# Side-chain replacements in a nanobody against a carrier domain

Target, a carrier domain-containing protein: MSTSWGPDFEEVVRGFLPFLDEGEPLTAETDLRDAGLDSLGTVELLGKLEAQYDVRFADEALSPETFTTPGTLWAAVARLSETQAH

Starting nanobody: QVQLVESVGGLVQPGDSLRLSCAASGPYFSIFDMAWFRQVPGKEREFVSHINTGGSTKYADSVEGRFTISRDSAKRTVYLQMNTLAPEDTAAYYCAALVFLDFGPEWEPEIISWGQGTLVTVSS

Here is the predicted structure of the unmutated complex.
């Protein structure tokens, strides 16, 4: 599965993944918890993505599946950007 | 930043019931698993109950059948109904929040917020 995110999304997400090596690729299938995303990191990552992409996470975007992989997380950000844009 | 506020506890008699609540402030309540812990002074904090975002619950053996955890997403509140209270239930009760995680021995590293605690005293 190819990624559709740019380098700014990848930079933010990598900042919360201490177990992902610098040269290791971030793919749409990377397991975020296995890569080191914890509960506090999840809350902080949400806030940074809201600020970076000028979106607000709603109830349906705040499901366990959203935070499983970068693919599911980016899909949520992209959808919110489309539906919340003026 | 999630803040958790427990209801006032109380002094009750053996066999009584008491309901605790824990109100969460701040964003993202829908992603939090919620839990109750308790601590007798001088002892380690022990697990009491957990409810995940989907409503699935778990209980410590010592309280199963007597205590019930529930949540109300509209009110951003979690509850602990404590029935058939006994003197060994005397403790400070704490609510706790964590994100999308199953209960396990690694709980404390994953907890993002604790309440200030509320004292429940069951007379002997």
């Amino acid at each position: 599965m190819s990624t559709s995110w740019g380098p700014d999304f990848e930079e933010v997400v990598r900042g919360f993944l201490p177990f992902l090596d610098e040269g290791e690729p971030l793919t749409a299938e990377t397991d975020l918890r296995d890569a080191g995303l914890d509960s506090l990191g999840t809350v902080e990552l949400l806030g940074k993505l809201e600020a970076q992409y000028d979106v607000r996470f709603a109830d349906e975007a705040l499901s366990p599946e959203t935070f499983t992989t970068p693919g599911t997380l980016w899909a949520a950000v992209a959808r919110l950007s489309e539906t919340q844009a003026h | 930043q999630v803040q958790l506020v427990e209801s006032v506890g109380g002094l009750v008699q053996p066999g009584d019931s008491l309901r605790l609540s824990c109100a969460a402030s701040g964003p993202y309540f829908s992603i939090f698993d919620m839990a109750w812990f308790r601590q007798v002074p001088g002892k380690e904090r022990e697990f009491v109950s957990h409810i995940n975002t989907g409503g699935s619950t778990k209980y410590a053996d010592s309280v199963e059948g007597r205590f019930t955890i529930s949540r109300d997403s509209a009110k951003r509140t979690v509850y602990l109904q404590m029935n058939t209270l006994a003197p060994e239930d005397t403790a400070a009760y704490y609510c706790a929040a964590l994100v999308f995680l199953d209960f396990g021995p690694e709980w404390e590293p994953e907890i993002i917020s604790w309440g200030q605690g509320t004292l429940v005293t069951v007379s002997s």

Residues are numbered sequentially along each chain, without an antibody numbering scheme. The target site includes Arg33, a mostly helical stretch from Asp38 to Glu50, and a region around Leu62, Pro64 and Phe67. The nanobody meets it with its CDR1 and CDR3 loops.

All structures and outcomes here are computed predictions, and real binding may differ. Each candidate carries one replacement in the nanobody and is compared with the parent, the best design up to that point.

## Candidate 1: I112T

Ile112 in CDR3 rests against the target's Ser39 and Leu40. With threonine here, the candidate ranks worse than the parent and has no reliable pose. Threonine keeps the branched shape but is smaller and more polar, so it probably covers Leu40 less well.

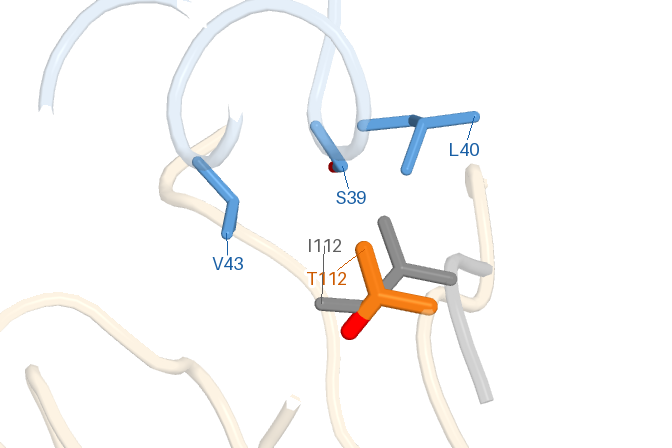
I112T beside target Ser39, Leu40 and Val43, with the old side chain gray, the new one orange and target residues blue. Throughout, dashed lines are the polar contacts of just the one model drawn; the text counts only contacts that most of the models share.

## Candidate 2: F32W

Phe32 in CDR1 lies against the target's Val43. The tryptophan candidate scores below the parent. Its placement is uncertain, but the larger double ring may not fit beside the helix.

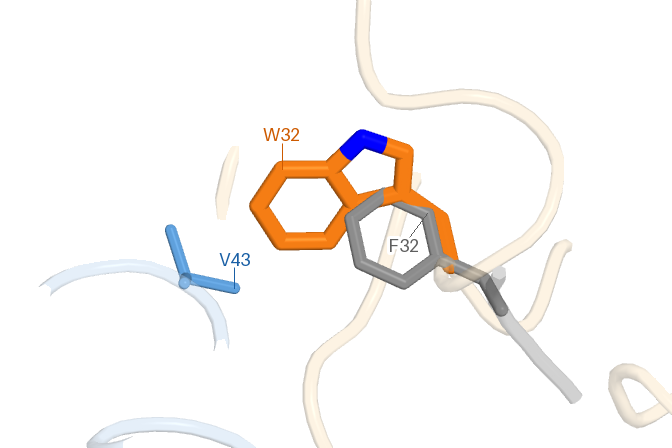
F32W beside target Val43.

## Candidate 3: V99Q

Val99 in CDR3 touches the target's Ser39 and Thr42, and its backbone hydrogen-bonds to Ser39. Glutamine ranks far worse, and no dependable pose emerges. A long polar side chain is probably ill-suited to a close-packed spot.

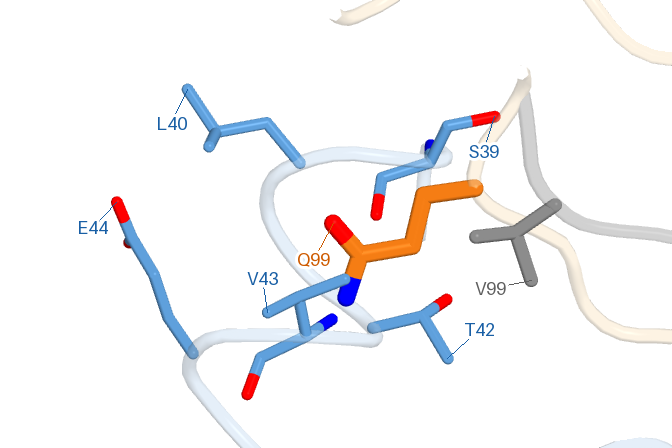
V99Q overlaid on the parent's pose, near target Ser39, Thr42 and Val43.

## Candidate 4: V99L

The same valine, next to target Ser39 and Thr42, now becomes leucine. This candidate scores below the parent, also without a trustworthy pose. Hydrophobicity alone seems insufficient: leucine branches one carbon farther from the backbone, which may put its bulk in the wrong place.

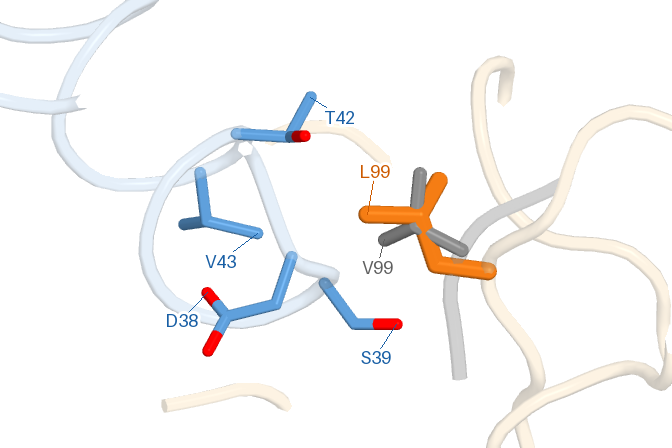
V99L beside target Asp38, Ser39, Thr42 and Val43.

## Candidate 5: I31L

Ile31 in CDR1 contacts the target's Leu62. Replacing it with its isomer leucine gives a worse ranking and leaves the complex poorly defined. Since size and polarity hardly change, shape is the likely cause.

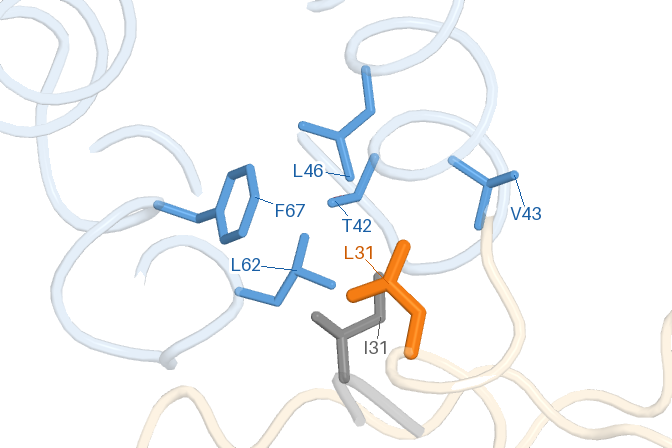
I31L near target Leu46, Leu62 and Phe67.

## Candidate 6: P109E

Pro109 in CDR3 has no consistent contact with the target. The glutamate candidate ranks better and becomes the parent. Glu109 makes no lasting contact either, so contacts do not explain the gain. Removing proline's backbone restraint may help the neighboring Glu110 settle against target Ser39.

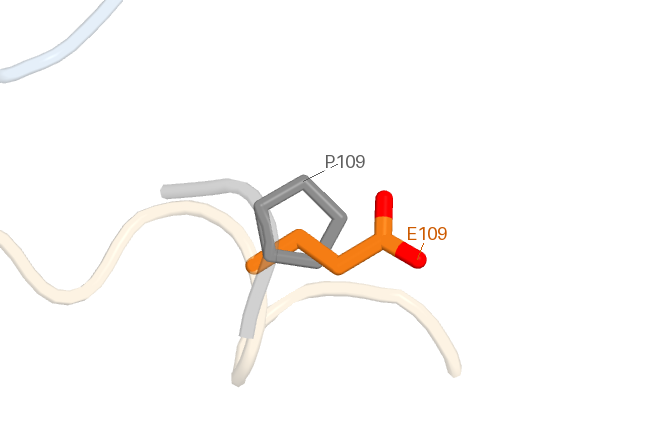
P109E, with no target residue close enough to draw.

## Candidate 7: F32H

Histidine takes the place of Phe32, which leans on target Val43. The candidate ranks about level with the parent and is not kept. His32 only grazes Val43, suggesting that this contact contributes little and that a smaller ring is tolerated.

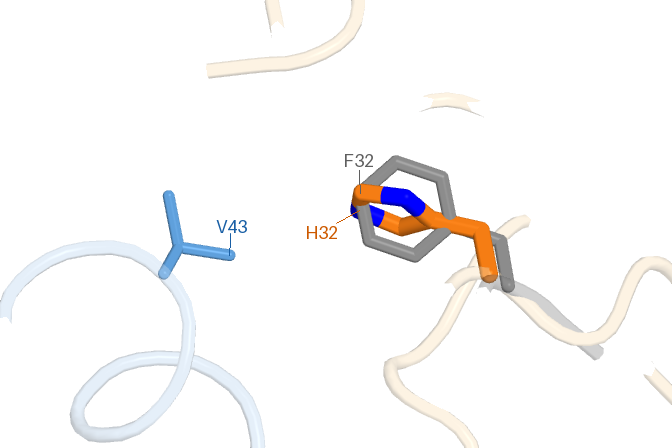
F32H beside target Val43.

## Candidate 8: S30W

In the current parent, Ser30 of CDR1 sits against the target's Asp59 and hydrogen-bonds to its backbone. Tryptophan scores far below the parent, with no convincing pose. It removes the hydroxyl and probably crowds a close approach to the target's loop.

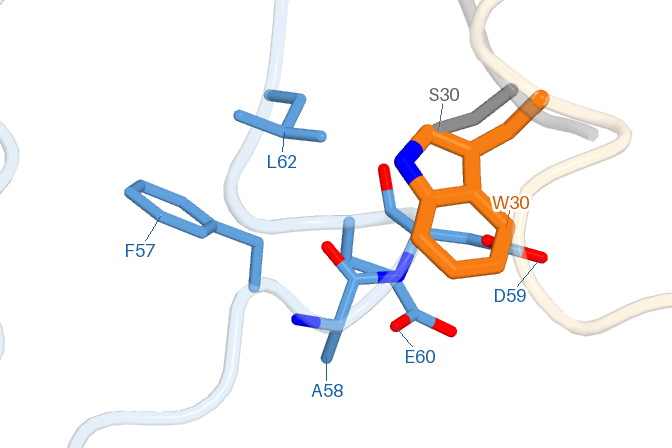
S30W overlaid on the parent's pose, near target Phe57, Asp59 and Leu62.

## Candidate 9: D33N

The nanobody's Asp33, in CDR1, does not steadily touch the target. Asparagine ranks better, and the replacement joins P109E in the parent.

Asn33 also stays clear of the target, but Ile31 now reaches target Ser63, while Phe100 packs against target Ser39 and hydrogen-bonds to it through the backbone. Removing a charge with little change in shape may let both loops seat more closely.

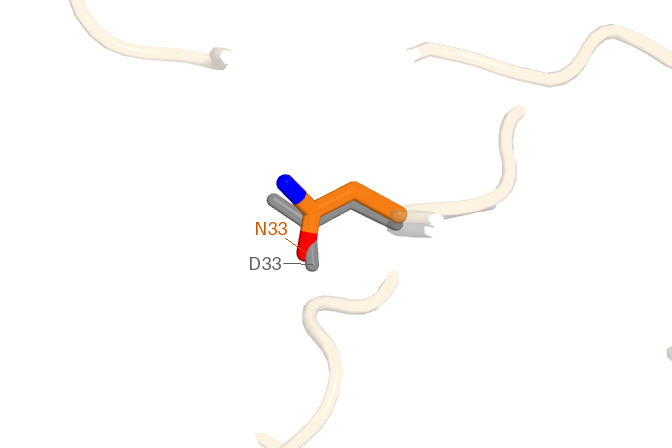
D33N, with no target residue within drawing range.

## Candidate 10: D102E

Asp102 in CDR3 forms a salt bridge with the target's Arg33. Lengthening it to glutamate puts the candidate far below the parent. Glu102 keeps the charge but holds no steady contact, so the extra methylene probably carries the carboxylate out of position.

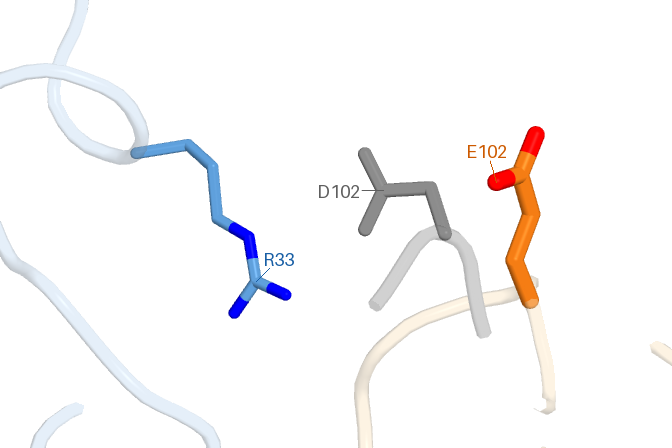
D102E near target Arg33.

## Candidate 11: Y28S

Tyr28 in CDR1 nestles among the target's Val43, Leu46, Glu50, Phe57 and Leu62, and hydrogen-bonds to Glu50 and the Gly47 backbone. The serine candidate ranks far worse and cannot be placed with confidence. Serine retains a hydroxyl, but presumably can neither fill this hollow nor reach those partners.

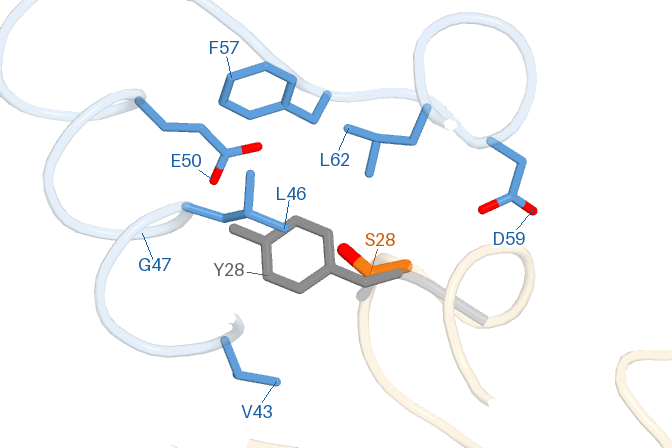
Y28S overlaid on the parent's pose, among target Val43, Leu46, Gly47, Glu50, Phe57 and Leu62.

## Candidate 12: L101D

Leu101 in CDR3 touches target Arg33 in the starting design but has no regular contact in the current parent. With aspartate, the candidate scores above the parent and replaces it.

Asp101 has no stable target partner. The new hydrogen bonds are in CDR1, from the Phe29 backbone to target Asp59 and from Ser30 to the target's Leu62 backbone. The effect appears indirect, perhaps because a polar residue suits this part of CDR3 and shifts how the nanobody sits.

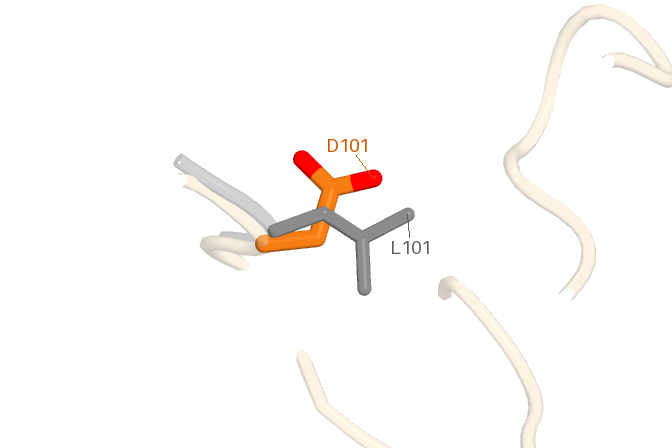
L101D, with no target residue near enough to show.

## Candidate 13: F32W

Tryptophan is tried again in the updated parent, where Phe32 still meets target Val43. The result ranks far worse. Trp32 has no steady contact, the hydrogen bonds from Phe29 to target Asp59 and from Ser30 to target Leu62 disappear, and Glu110 no longer packs against target Ser39. Given that histidine is tolerated, excess bulk is a likelier cause than the lost Val43 contact.

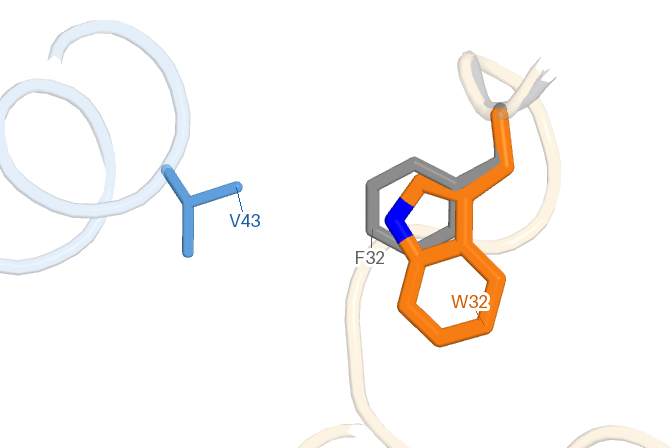
F32W in the updated parent, near target Val43.

## Candidate 14: V99I

Val99 now touches target Phe67 as well as Ser39 and Thr42, and keeps its backbone hydrogen bond to Ser39. Isoleucine scores about the same as the parent, so valine stays.

Ile99 preserves all these contacts, although the hydrogen bonds from Phe29 to target Asp59 and from Ser30 to target Leu62 are lost. Unlike leucine and glutamine, tried in an earlier parent, isoleucine shares valine's branch at the beta carbon, which may be what this position needs.

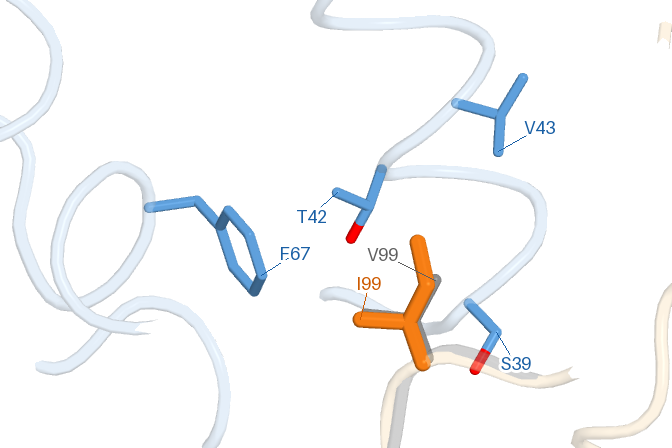
V99I beside target Ser39, Thr42, Val43 and Phe67.

## Candidate 15: Y28H

Histidine replaces Tyr28, which spans the target's hollow from Val43 and Glu50 to Phe57 and Leu62. The candidate scores far below the parent.

His28 still touches Leu46 and Phe57 and hydrogen-bonds to Glu50, but loses Val43, Gly47 and Leu62. Ser30, Ile31 and Val99 also let go of target Leu62, Ser63 and Phe67, respectively. Together with the serine result, this suggests that tyrosine's full ring and reach anchor the surrounding interface.

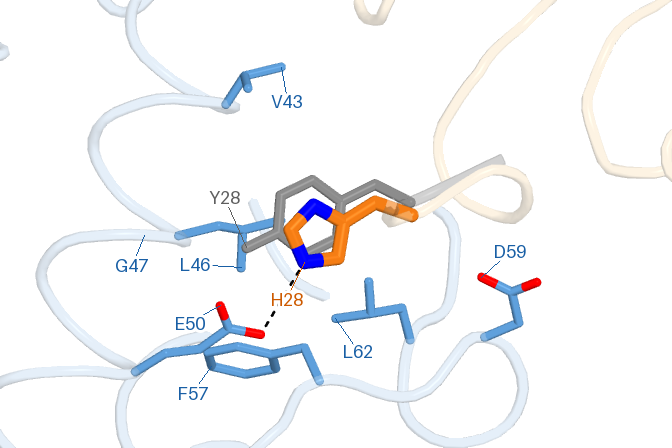
Y28H among target Val43, Leu46, Gly47, Glu50, Phe57 and Leu62.

## Candidate 16: I31Q

Ile31 now lies against the target's Leu62, Ser63 and Phe67. Glutamine ranks far worse, leaving the pose unresolved. An unbranched side chain ending in an amide probably matches this largely nonpolar patch poorly. As leucine also falls short, both shape and hydrophobicity seem to matter.

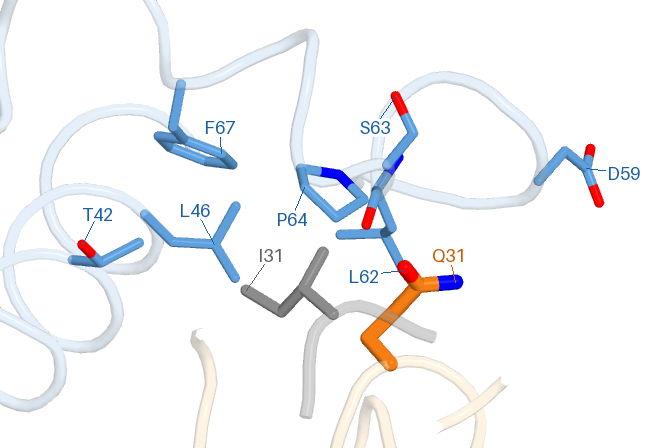
I31Q near target Leu62, Ser63, Pro64 and Phe67.

## The resulting design

The best design overall is candidate 12, D33N+L101D+P109E. It ranks far better than the starting nanobody, and its interface is predicted with confidence.

Final sequence: QVQLVESVGGLVQPGDSLRLSCAASGPYFSIFNMAWFRQVPGKEREFVSHINTGGSTKYADSVEGRFTISRDSAKRTVYLQMNTLAPEDTAAYYCAALVFDDFGPEWEEEIISWGQGTLVTVSS

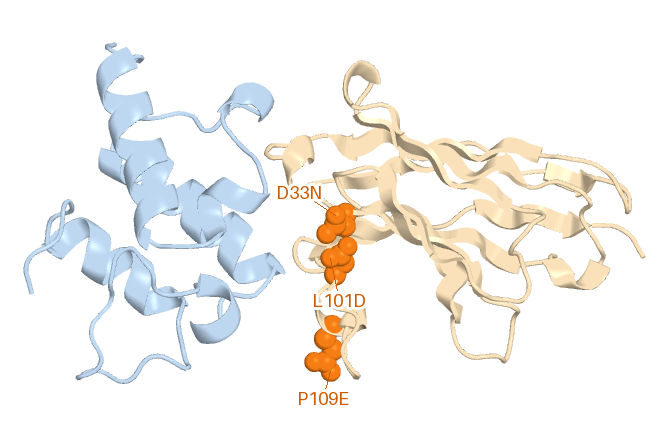
The final complex, with the target pale blue, the nanobody pale orange and the side chains that differ from the start as orange spheres.

## What the target wants from a binder

In CDR1, the predictions favor tyrosine at 28 to fill the hollow by target Leu46 and Phe57 and bond to Glu50. They also favor a small serine at 30 against the target's Asp59 loop, and isoleucine at 31 on its Leu62 and Phe67. Position 32 accepts phenylalanine or histidine.

In CDR3, they favor valine or isoleucine at 99 by target Ser39 and Thr42, aspartate at 102 for target Arg33, and isoleucine at 112 by target Leu40. Phe100 and Glu110, neither of which is varied, engage both Arg33 and Ser39 of the target.

The replacements to avoid are tryptophan at 30 or 32, smaller residues at 28, leucine or glutamine at 31 or 99, glutamate at 102 and threonine at 112. The predicted gains all come from nanobody positions without steady target contact: Asn33, Asp101 and Glu109. These remove one negative charge and add two, so they offer no simple charge rule. The predictions favor preserving the closely fitted contact residues and adjusting the loops that hold them in place.